Editing a nanobody against UPF0325 protein VFMJ11_2099

The surface this nanobody covers on its target, UPF0325 protein VFMJ11_2099 from Aliivibrio fischeri, takes in the end of a helix, the loop after it and several neighbouring strands. All structures and outcomes here are computed rather than measured, so each verdict on binding is a prediction.

Target sequence: MYPHLVSLGISEPEKIERYSLRQEAHKDILKIYFSKQKGELFAKSVKFKYPRQVKNVLVDSGSHRYKETTEINRNLTLIIDELNKITRPEKETPTDVKKKILKDLRHLEKVVASKIEEIEKDLEKL

Starting nanobody (VHH) sequence: EVQLVESGGGLVQPGGSLTLSCAASGSISSFKYVAWYRQAPGKKRELVAGILSAGPEQYMDSVKGRFTISRDNAKNSVYLQMNSLRAEDTAVYYCAASRTARDLFSGEYDYWGQGTLVTVSS

Predicted complex (target, then binder):
């Protein structure tokens, strides 16, 4: 479940192919790219513009010194965490692919066996 | 009950500019999401740009930085500035609003305007 992506209006996060993030002045620009849909000529993408927050950050606790800095929007950080779970190349795909291939092979085996029985029955009528 | 009324559509030459307005009869700040959609003849209605009440402006890649969405809560209005218009931008443009978060691509919103026609032709 990806609640933060859903809050952006993305109800099908599994369709996300990749994303990019860049800084432009005091804004972070998130661009999300979706996989090409059946019947579409081009893949869709959408941009999100996030202003950075200004915060005073303790830089030396011994002297109690602070400085002003800009900080990435907290909601954007949560969204990036979710995007990384979806788009990371480290996948469970090899195991899932193996299971699917085995299932398809077992199904094909059953189909072939059924056809052989039909042929054998037809030969008996001769 | 809320009404959305679009204005500013018309005929414009390629490369030209138009500003669309969407005026709301109620407080626009009460909506979670306000968006502009468009529907060209024979095509599905598609999102152009959106603005969340507490979040970022959103733009579809099809407008490629040529369009800017903005809102003015004091005037209960949302605007779509359209620059460098092209023939493929010809469509009926709709303002839509929702009190709750919706899927960006579903087109299911609580309120819709009647639409304003934009024609880009020489």
């Amino acid at each position: 479940m990806y609640p933060h992506l859903v809050s952006l209006g993305i109800s099908e996060p599994e369709k996300i192919e990749r994303y990019s993030l860049r800084q432009e002045a005091h804004k972070d620009i998130l661009k999300i790219y979706f996989s090409k849909q059946k019947g579409e000529l081009f893949a869709k993408s959408v941009k999100f513009k996030y202003p950075r927050q200004v915060k005073n950050v303790l830089v030396d606790s011994g002297s109690h010194r602070y400085k002003e800095t800009t900080e990435i929007n907290r909601n954007l950080t949560l969204i990036i965490d979710e995007l990384n779970k979806i788009t990371r190349p480290e996948k469970e795909t090899p195991t899932d692919v193996k299971k699917k291939i085995l299932k398809d092979l077992r199904h094909l085996e059953k189909v072939v066996a059924s056809k052989i029985e039909e042929i054998e029955k037809d030969l008996e009528k001769l | 009950e809320v009404q959305l009324v679009e204005s500013g559509g018309g005929l414009v030459q390629p490369g030209g500019s138009l500003t669309l307005s969407c005026a709301a009869s109620g407080s626009i700040s009460s909506f979670k999401y306000v968006a502009w959609y468009r529907q060209a003849p024979g095509k599905k209605r598609e999102l152009v740009a959106g603005i969340l009440s507490a979040g970022p402006e959103q733009y579809m890649d099809s407008v490629k930085g040529r369009f800017t969405i903005s809102r003015d809560n004091a005037k209960n209005s949302v605007y779509l500035q359209m620059n460098s218009l092209r023939a493929e931008d010809t469509a009926v443009y709709y303002c839509a609003a929702s009190r709750t978060a919706r899927d960006l691509f579903s087109g299911e919103y609580d309120y819709w305007g009647q639409g304003t026609l934009v024609t880009v032709s020489s």

Residues are numbered sequentially along each chain, not by an antibody scheme. Each variant is made from, and compared with, the best design so far, called the template. The first template is the starting nanobody, which has no reliable modelled position on the target, so its contacts are unknown.

1. How is the thermodynamic favourability of binding affected by Q58L in the binder's CDR2 loop together with S98V in CDR3? Prediction: It is about the same, and the template stays. L58 rests against target V46 and F48, a plausible match between nonpolar side chains, while V98 makes no lasting contact. These contacts do not explain the lack of change.

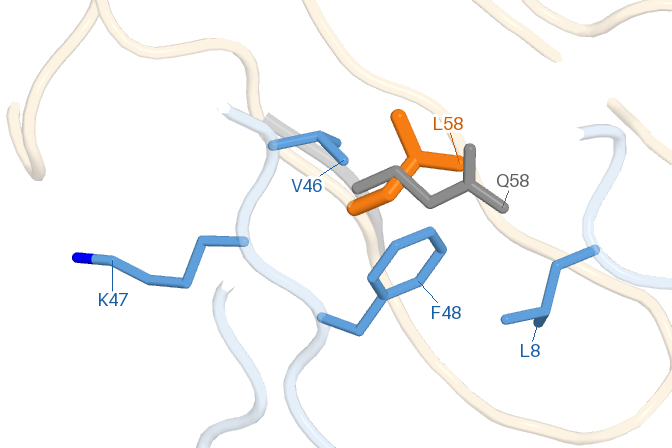
Q58L is shown with the old side chain in gray, the new one in orange, and target L8, V46, K47 and F48 in blue. The close-ups each come from a single predicted structure, whose polar contacts are dashed; only those that persist from model to model count as bonds in the text.

2. Imagine a variant that differs from the template only by P56W in CDR2 and L104Y in CDR3. How would its affinity compare? Prediction: Lower than the template's. The variant cannot be placed reliably on the target, and either large aromatic side chain could be responsible.

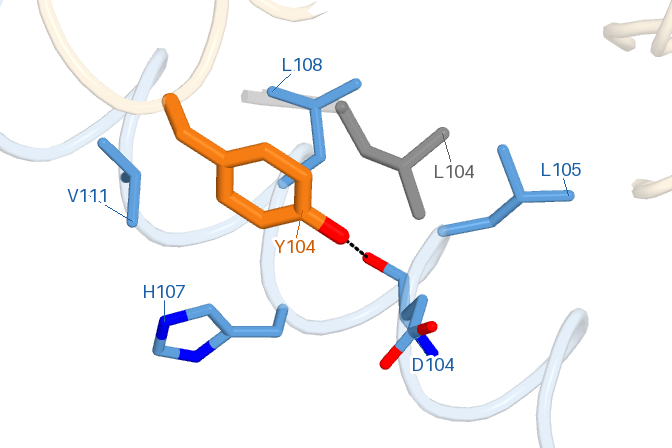
L104Y is shown near target D104, L105, H107, L108 and V111, with the old binder laid onto the new pose.

3. Is L104Y alone a gain, a loss or neutral for binding? Prediction: A loss. There are no dependable contacts to explain it, but tyrosine appears to suit this CDR3 position less well than the smaller, nonpolar leucine.

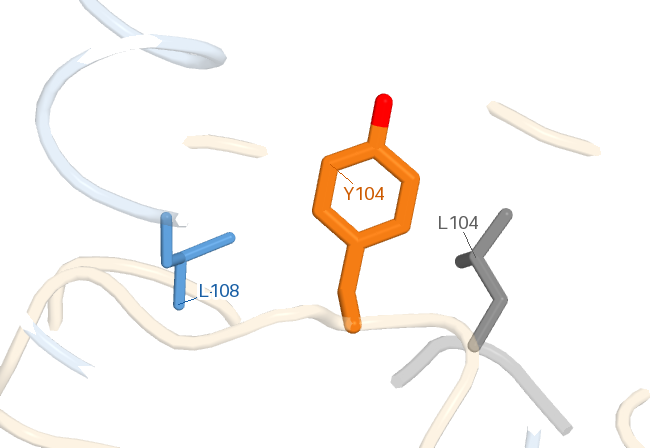
L104Y is shown near target L108, with the old binder overlaid on the new pose.

4. Is it worth making D103S and L104S, side by side in CDR3? Prediction: Probably not, as binding is expected to fall. An acid and a hydrophobic side chain both give way to small polar ones. With no settled pose, the cause remains open.

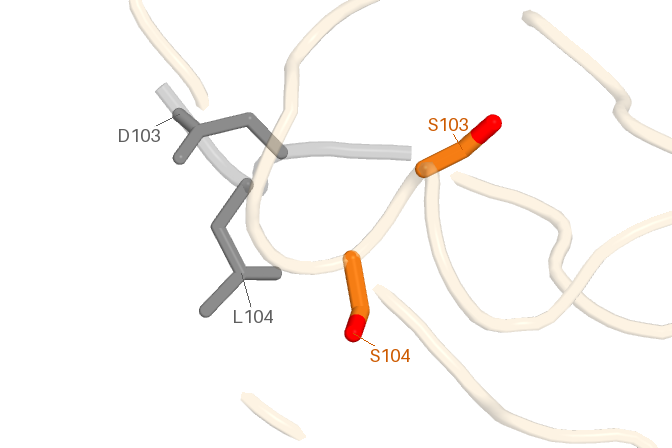
D103S and L104S are shown with the old binder laid onto the new pose and no target residue close enough to draw.

5. If we introduce L52T and P56M in CDR2, should we expect the binder to improve? Prediction: No, expect a decline. Threonine offers less nonpolar surface than leucine, and removing proline may loosen the loop, but the placement is too uncertain to support either explanation.

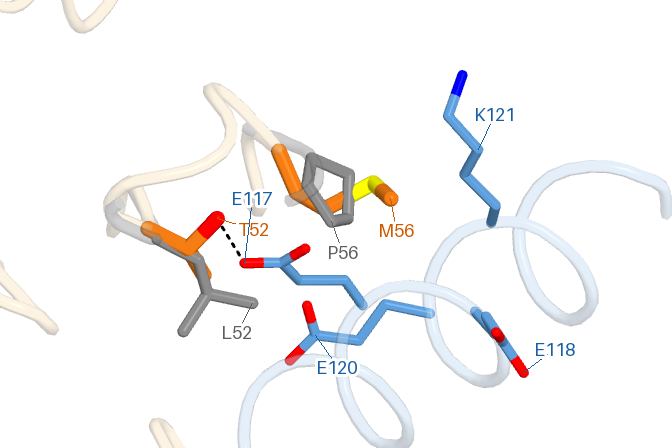
L52T and P56M appear with target E117, E118, E120 and K121, the old binder superimposed on the new pose.

6. Does P56E in CDR2, combined with A101Y in CDR3, weaken or strengthen the binder's grip? Prediction: Neither, the modelled grip is essentially unchanged. With the added acid and aromatic ring, the binder still lacks a well-defined position, and neither edit is kept.

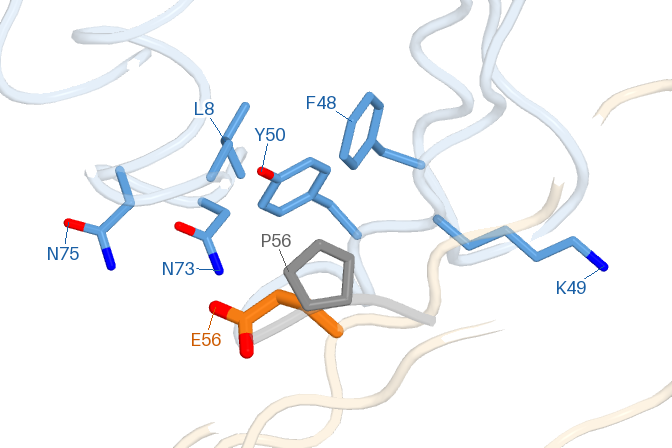
P56E is shown with target L8, F48, K49, Y50, N73 and N75.

7. What happens to the favourability of binding with P56Y in CDR2 and R102H in CDR3? Prediction: It goes down. One edit adds bulk and the other removes most of a positive charge, but no trustworthy pose shows which matters.

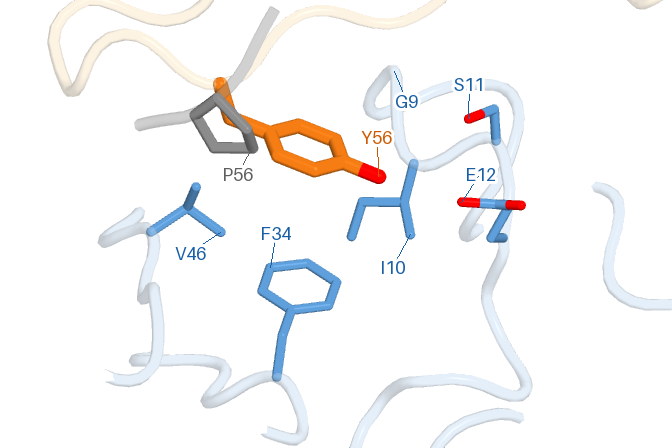
P56Y appears with target G9 to E12, F34 and V46, the old binder laid onto the new pose.

8. Suppose a variant differs only by P56D and E57I in CDR2. How would its affinity compare? Prediction: Lower than the template's. The pair removes a proline, shifts an acid back one position and adds a branched nonpolar side chain. Its contacts are too uncertain to supply a reason.

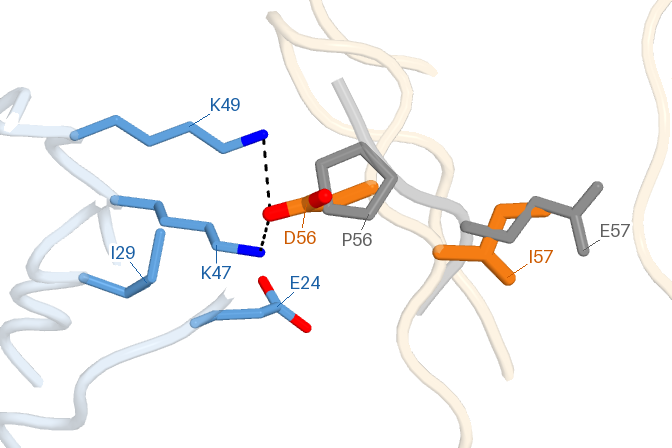
P56D and E57I appear with target E24, I29, K47 and K49, the old binder overlaid on the new pose.

9. Should P56K in CDR2 with D103L in CDR3 be labelled gain, loss or neutral? Prediction: Loss, so the starting nanobody remains the template. Both edits make the binder more positive, which might suit a lysine-rich target poorly, though no reliable pose supports that inference.

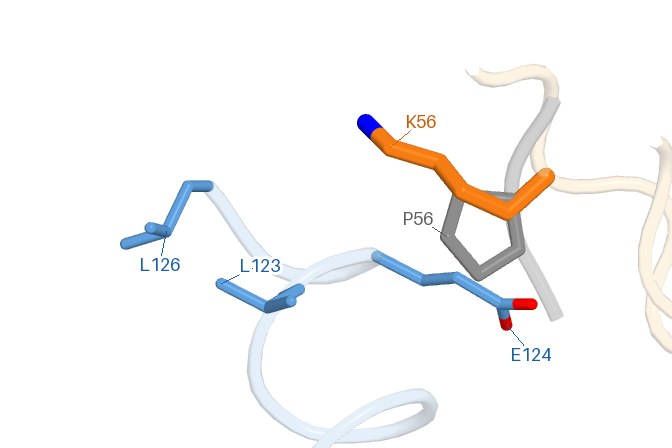
P56K appears with target L123, E124 and L126, the old binder superimposed on the new pose.

10. Is Q58L in CDR2 worth making by itself? Prediction: Probably, yes. A large gain in binding is expected, and this variant becomes the template. The binder now has a defined pose, with L58 against target V46 and F48, where leucine probably buries nonpolar surface better than polar glutamine. Variant 1 differs only by S98V, which therefore appears to cancel the benefit, perhaps by reshaping CDR3.

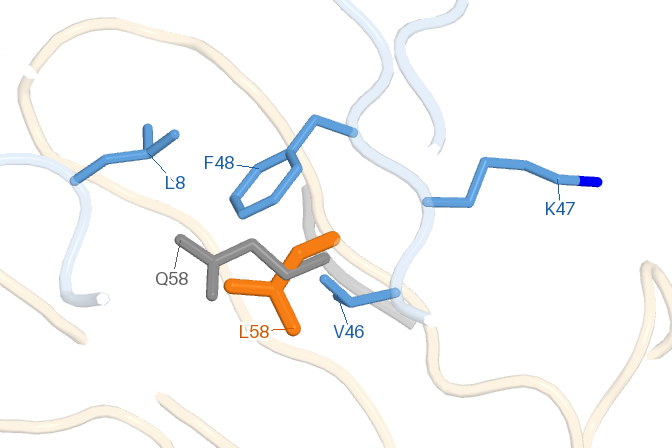
Q58L is shown with target L8, V46, K47 and F48.

11. Binder E57 in CDR2 shares a backbone hydrogen bond with target K49. If we introduce E57F, should we expect improvement? Prediction: No, expect a decline. The backbone bond survives, and binder A54 and D61 gain hydrogen bonds to target N73 and S45, respectively. However, binder K32 loses its bond to target S7, and binder F105 leaves target K44. An acid probably suits this lysine-bearing strand better than an aromatic ring.

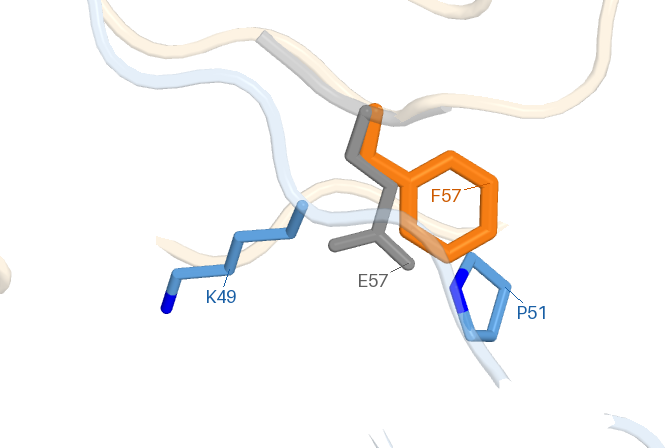
E57F appears with target K49 and P51, the old binder laid onto the new pose.

12. Binder Y33 in CDR1 hydrogen-bonds to the backbone of target S7 and G9 and lies against L8 and G9. Binder G55 in CDR2 grazes target K49 and P51. Do Y33D and G55Y together weaken or strengthen the grip? Prediction: They weaken it greatly, and the binder loses its defined pose. A negative charge near backbone carbonyls could be unfavourable, or tyrosine may not fit where glycine does. The two effects cannot be separated.

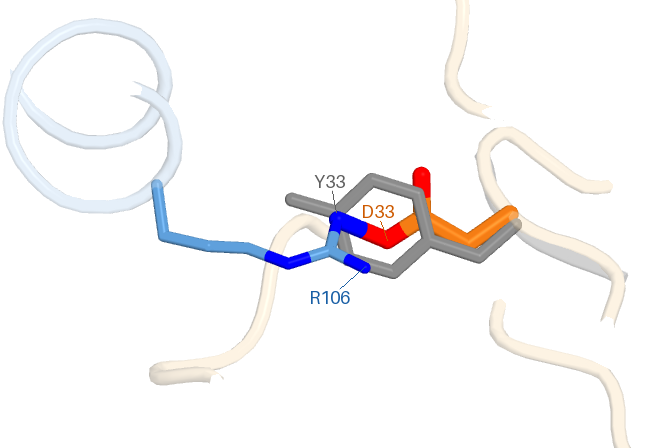
Y33D appears with target R106, the old binder overlaid on the new pose.

13. Binder P56 touches target Y50, while binder L104 lies against target G9 and F48 and shares a backbone hydrogen bond with G9. How do P56V and L104I affect the favourability of binding? Prediction: It is about the same, and neither edit is kept. V56 reaches target F48 as well as Y50, while I104 keeps its G9 contacts but leaves F48. Binder K32 and F105 lose touch with target S7 and K44, and binder K64 approaches the like-charged target K47. These modest nonpolar swaps may simply redistribute the packing.

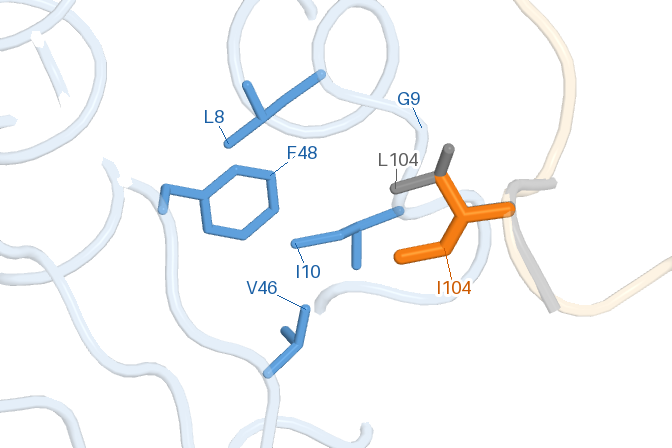
L104I is shown with target L8, G9, I10, V46 and F48.

14. Binder Y33 contacts target S7, L8 and G9, and binder L58 covers target V46 and F48. Imagine a variant with Y33T and L58F as its only edits. How would its affinity compare? Prediction: Slightly higher, making it the template. T33 has no lasting contact and binder K32 loses its bond to target S7, but F58 still covers V46 and F48, and binder E57 now leans on target K49. The larger ring may fill the nonpolar patch well enough to offset the lost CDR1 contacts, although neither edit is isolated.

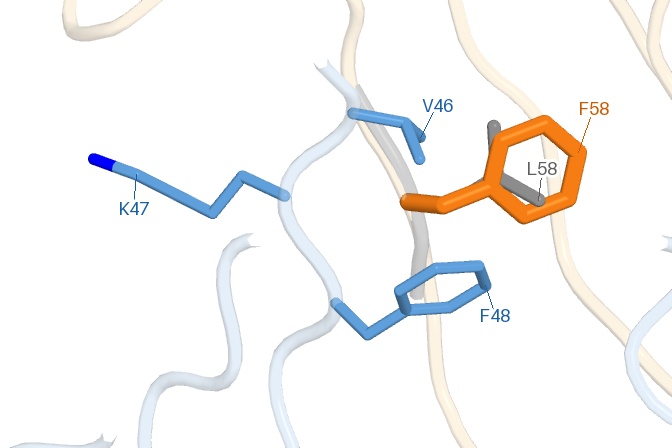
L58F is shown with target V46, K47 and F48.

15. Binder F58 sits on target V46 and F48. Is F58R a gain, a loss or neutral? Prediction: A large loss, with no dependable pose remaining. Arginine would put a positive charge on a hydrophobic patch flanked by lysines, probably giving up favourable contact with water for little return.

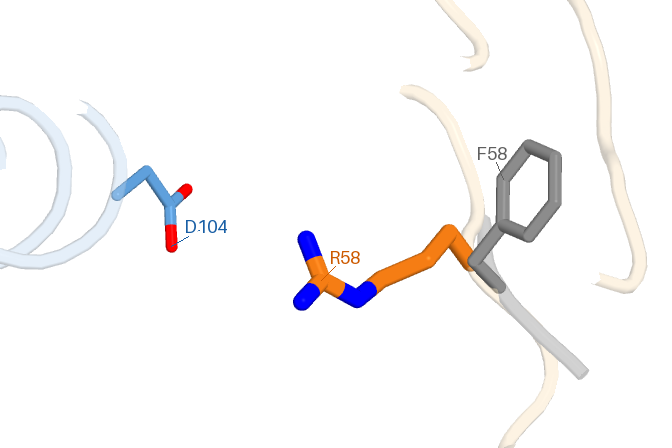
F58R appears with target D104, the old binder superimposed on the new pose.

16. Binder F58 touches target V46 and F48, and binder L104 touches target G9 and F48. Are F58L and L104I worth making together? Prediction: Probably not, as binding is expected to fall. L58 keeps the same partners, I104 keeps its backbone bond to G9 but trades F48 for V46, and binder E57 stops leaning on target K49. Since L104I is part of the neutral variant 13, losing the ring is the likelier cause, though this pair cannot establish it.

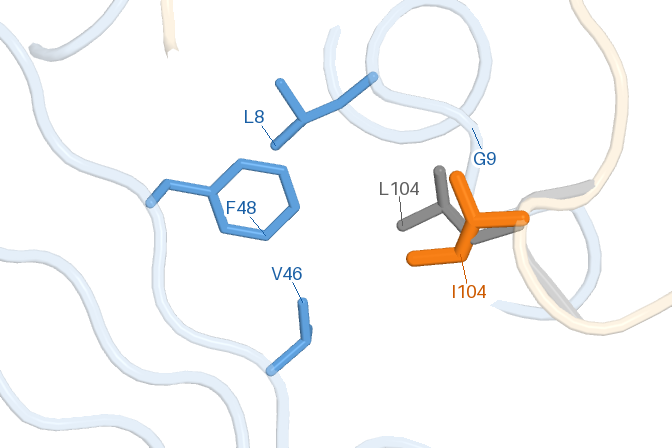
L104I is shown with target L8, G9, V46 and F48.

17. Neither binder T33 in CDR1 nor E108 in CDR3 touches the target consistently. If we introduce T33R and E108D, should we expect improvement? Prediction: Yes, a slight one, and both edits enter the template. R33 just brushes target L8 and G9, D108 makes no lasting contact, and binder E57 gains a salt bridge to target K27. The benefit may be indirect and cannot be assigned to either edit.

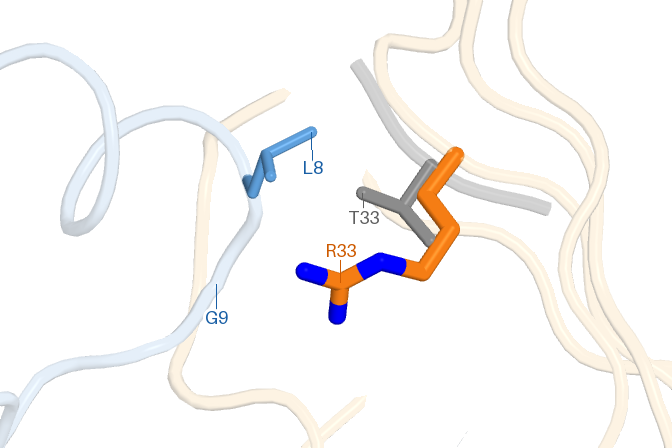
T33R is shown with target L8 and G9.

18. Binder K32 in CDR1 now has no stable contact, while F58 rests on target V46 and F48. Do K32Y and F58L weaken or strengthen the grip? Prediction: They weaken it. Y32 lies against target S7 and bonds to its backbone, binder R33 bonds to the backbone of target L8, and L58 stays on V46 and F48. Binder E57 loses its salt bridge to target K27 and its packing against K49, binder L104 leaves target V46, and binder K64 meets target K47 and nears the like-charged K31. Poorer seating on the strands may outweigh the new CDR1 contacts.

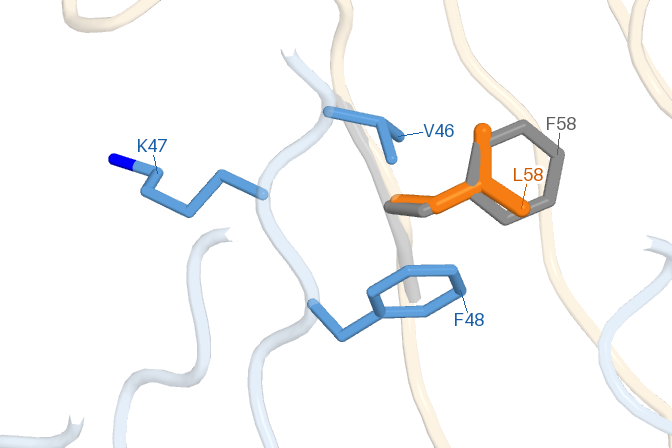
F58L is shown with target V46, K47 and F48.

19. How is the favourability of binding affected by K32Y alone, replacing a binder lysine that has no stable contact? Prediction: It is essentially unaffected, and the template stays. Y32 again touches and hydrogen-bonds to target S7, while binder E57 loses its salt bridge to target K27, perhaps an even trade. The comparison points to F58L as the cause of the decline in variant 18.

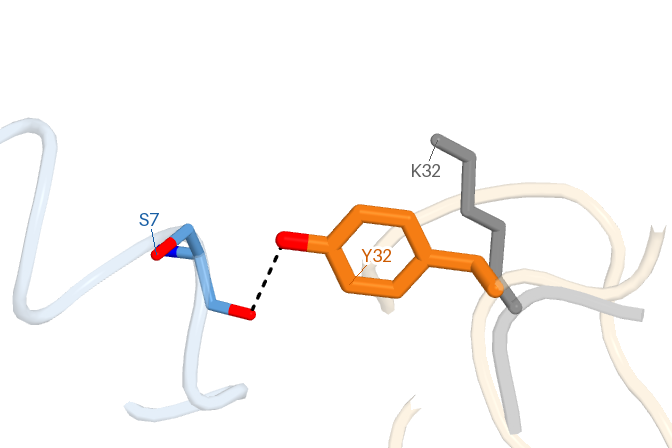
K32Y is shown with target S7.

The best design overall is variant 17, which differs from the start by Y33R, Q58F and E108D. It is predicted to bind far better than the starting nanobody, with moderate confidence in the modelled interface.

Final sequence: EVQLVESGGGLVQPGGSLTLSCAASGSISSFKRVAWYRQAPGKKRELVAGILSAGPEFYMDSVKGRFTISRDNAKNSVYLQMNSLRAEDTAVYYCAASRTARDLFSGDYDYWGQGTLVTVSS

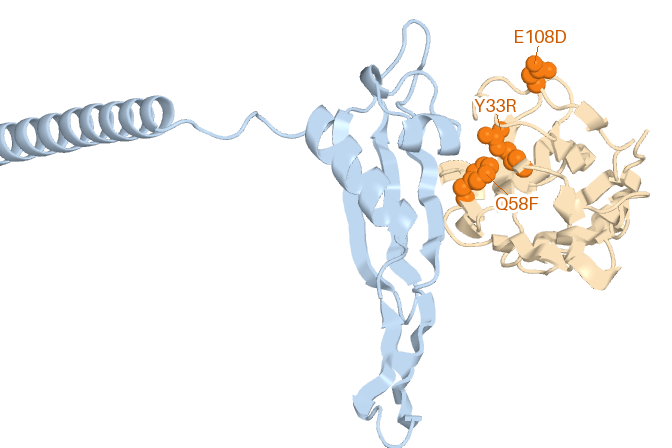
The final complex is shown with the target in pale blue, the binder in pale orange and the side chains that differ from the start as orange spheres.

Against this target, the predictions chiefly favor a hydrophobic side chain at binder position 58, over target V46 and F48. Leucine there supplies the large predicted gain, and phenylalanine appears better still. On either side, binder E57 and Y59 pair through their backbones with target K49 and K47. Acids suit the surrounding lysines, with binder E57 bridging to target K27 and framework D61 to target K31.

Nonpolar binder residues extend the modelled interface: L52 meets target L8, P56 meets L8, F48 and Y50, M60 meets V46, and F105 meets F34 and K44. At the target's loop, binder D103 hydrogen-bonds to S11, while binder L104 bonds to the backbone of G9 and also touches V46. Extra CDR1 contacts bring no clear benefit.

The predictions favor keeping an aromatic ring at binder position 58, an acid at 57 and an aliphatic side chain at 104. They argue against arginine at 58, phenylalanine at 57, tyrosine at 104, valine at 98 alongside L58, and the combination of Y33D with G55Y.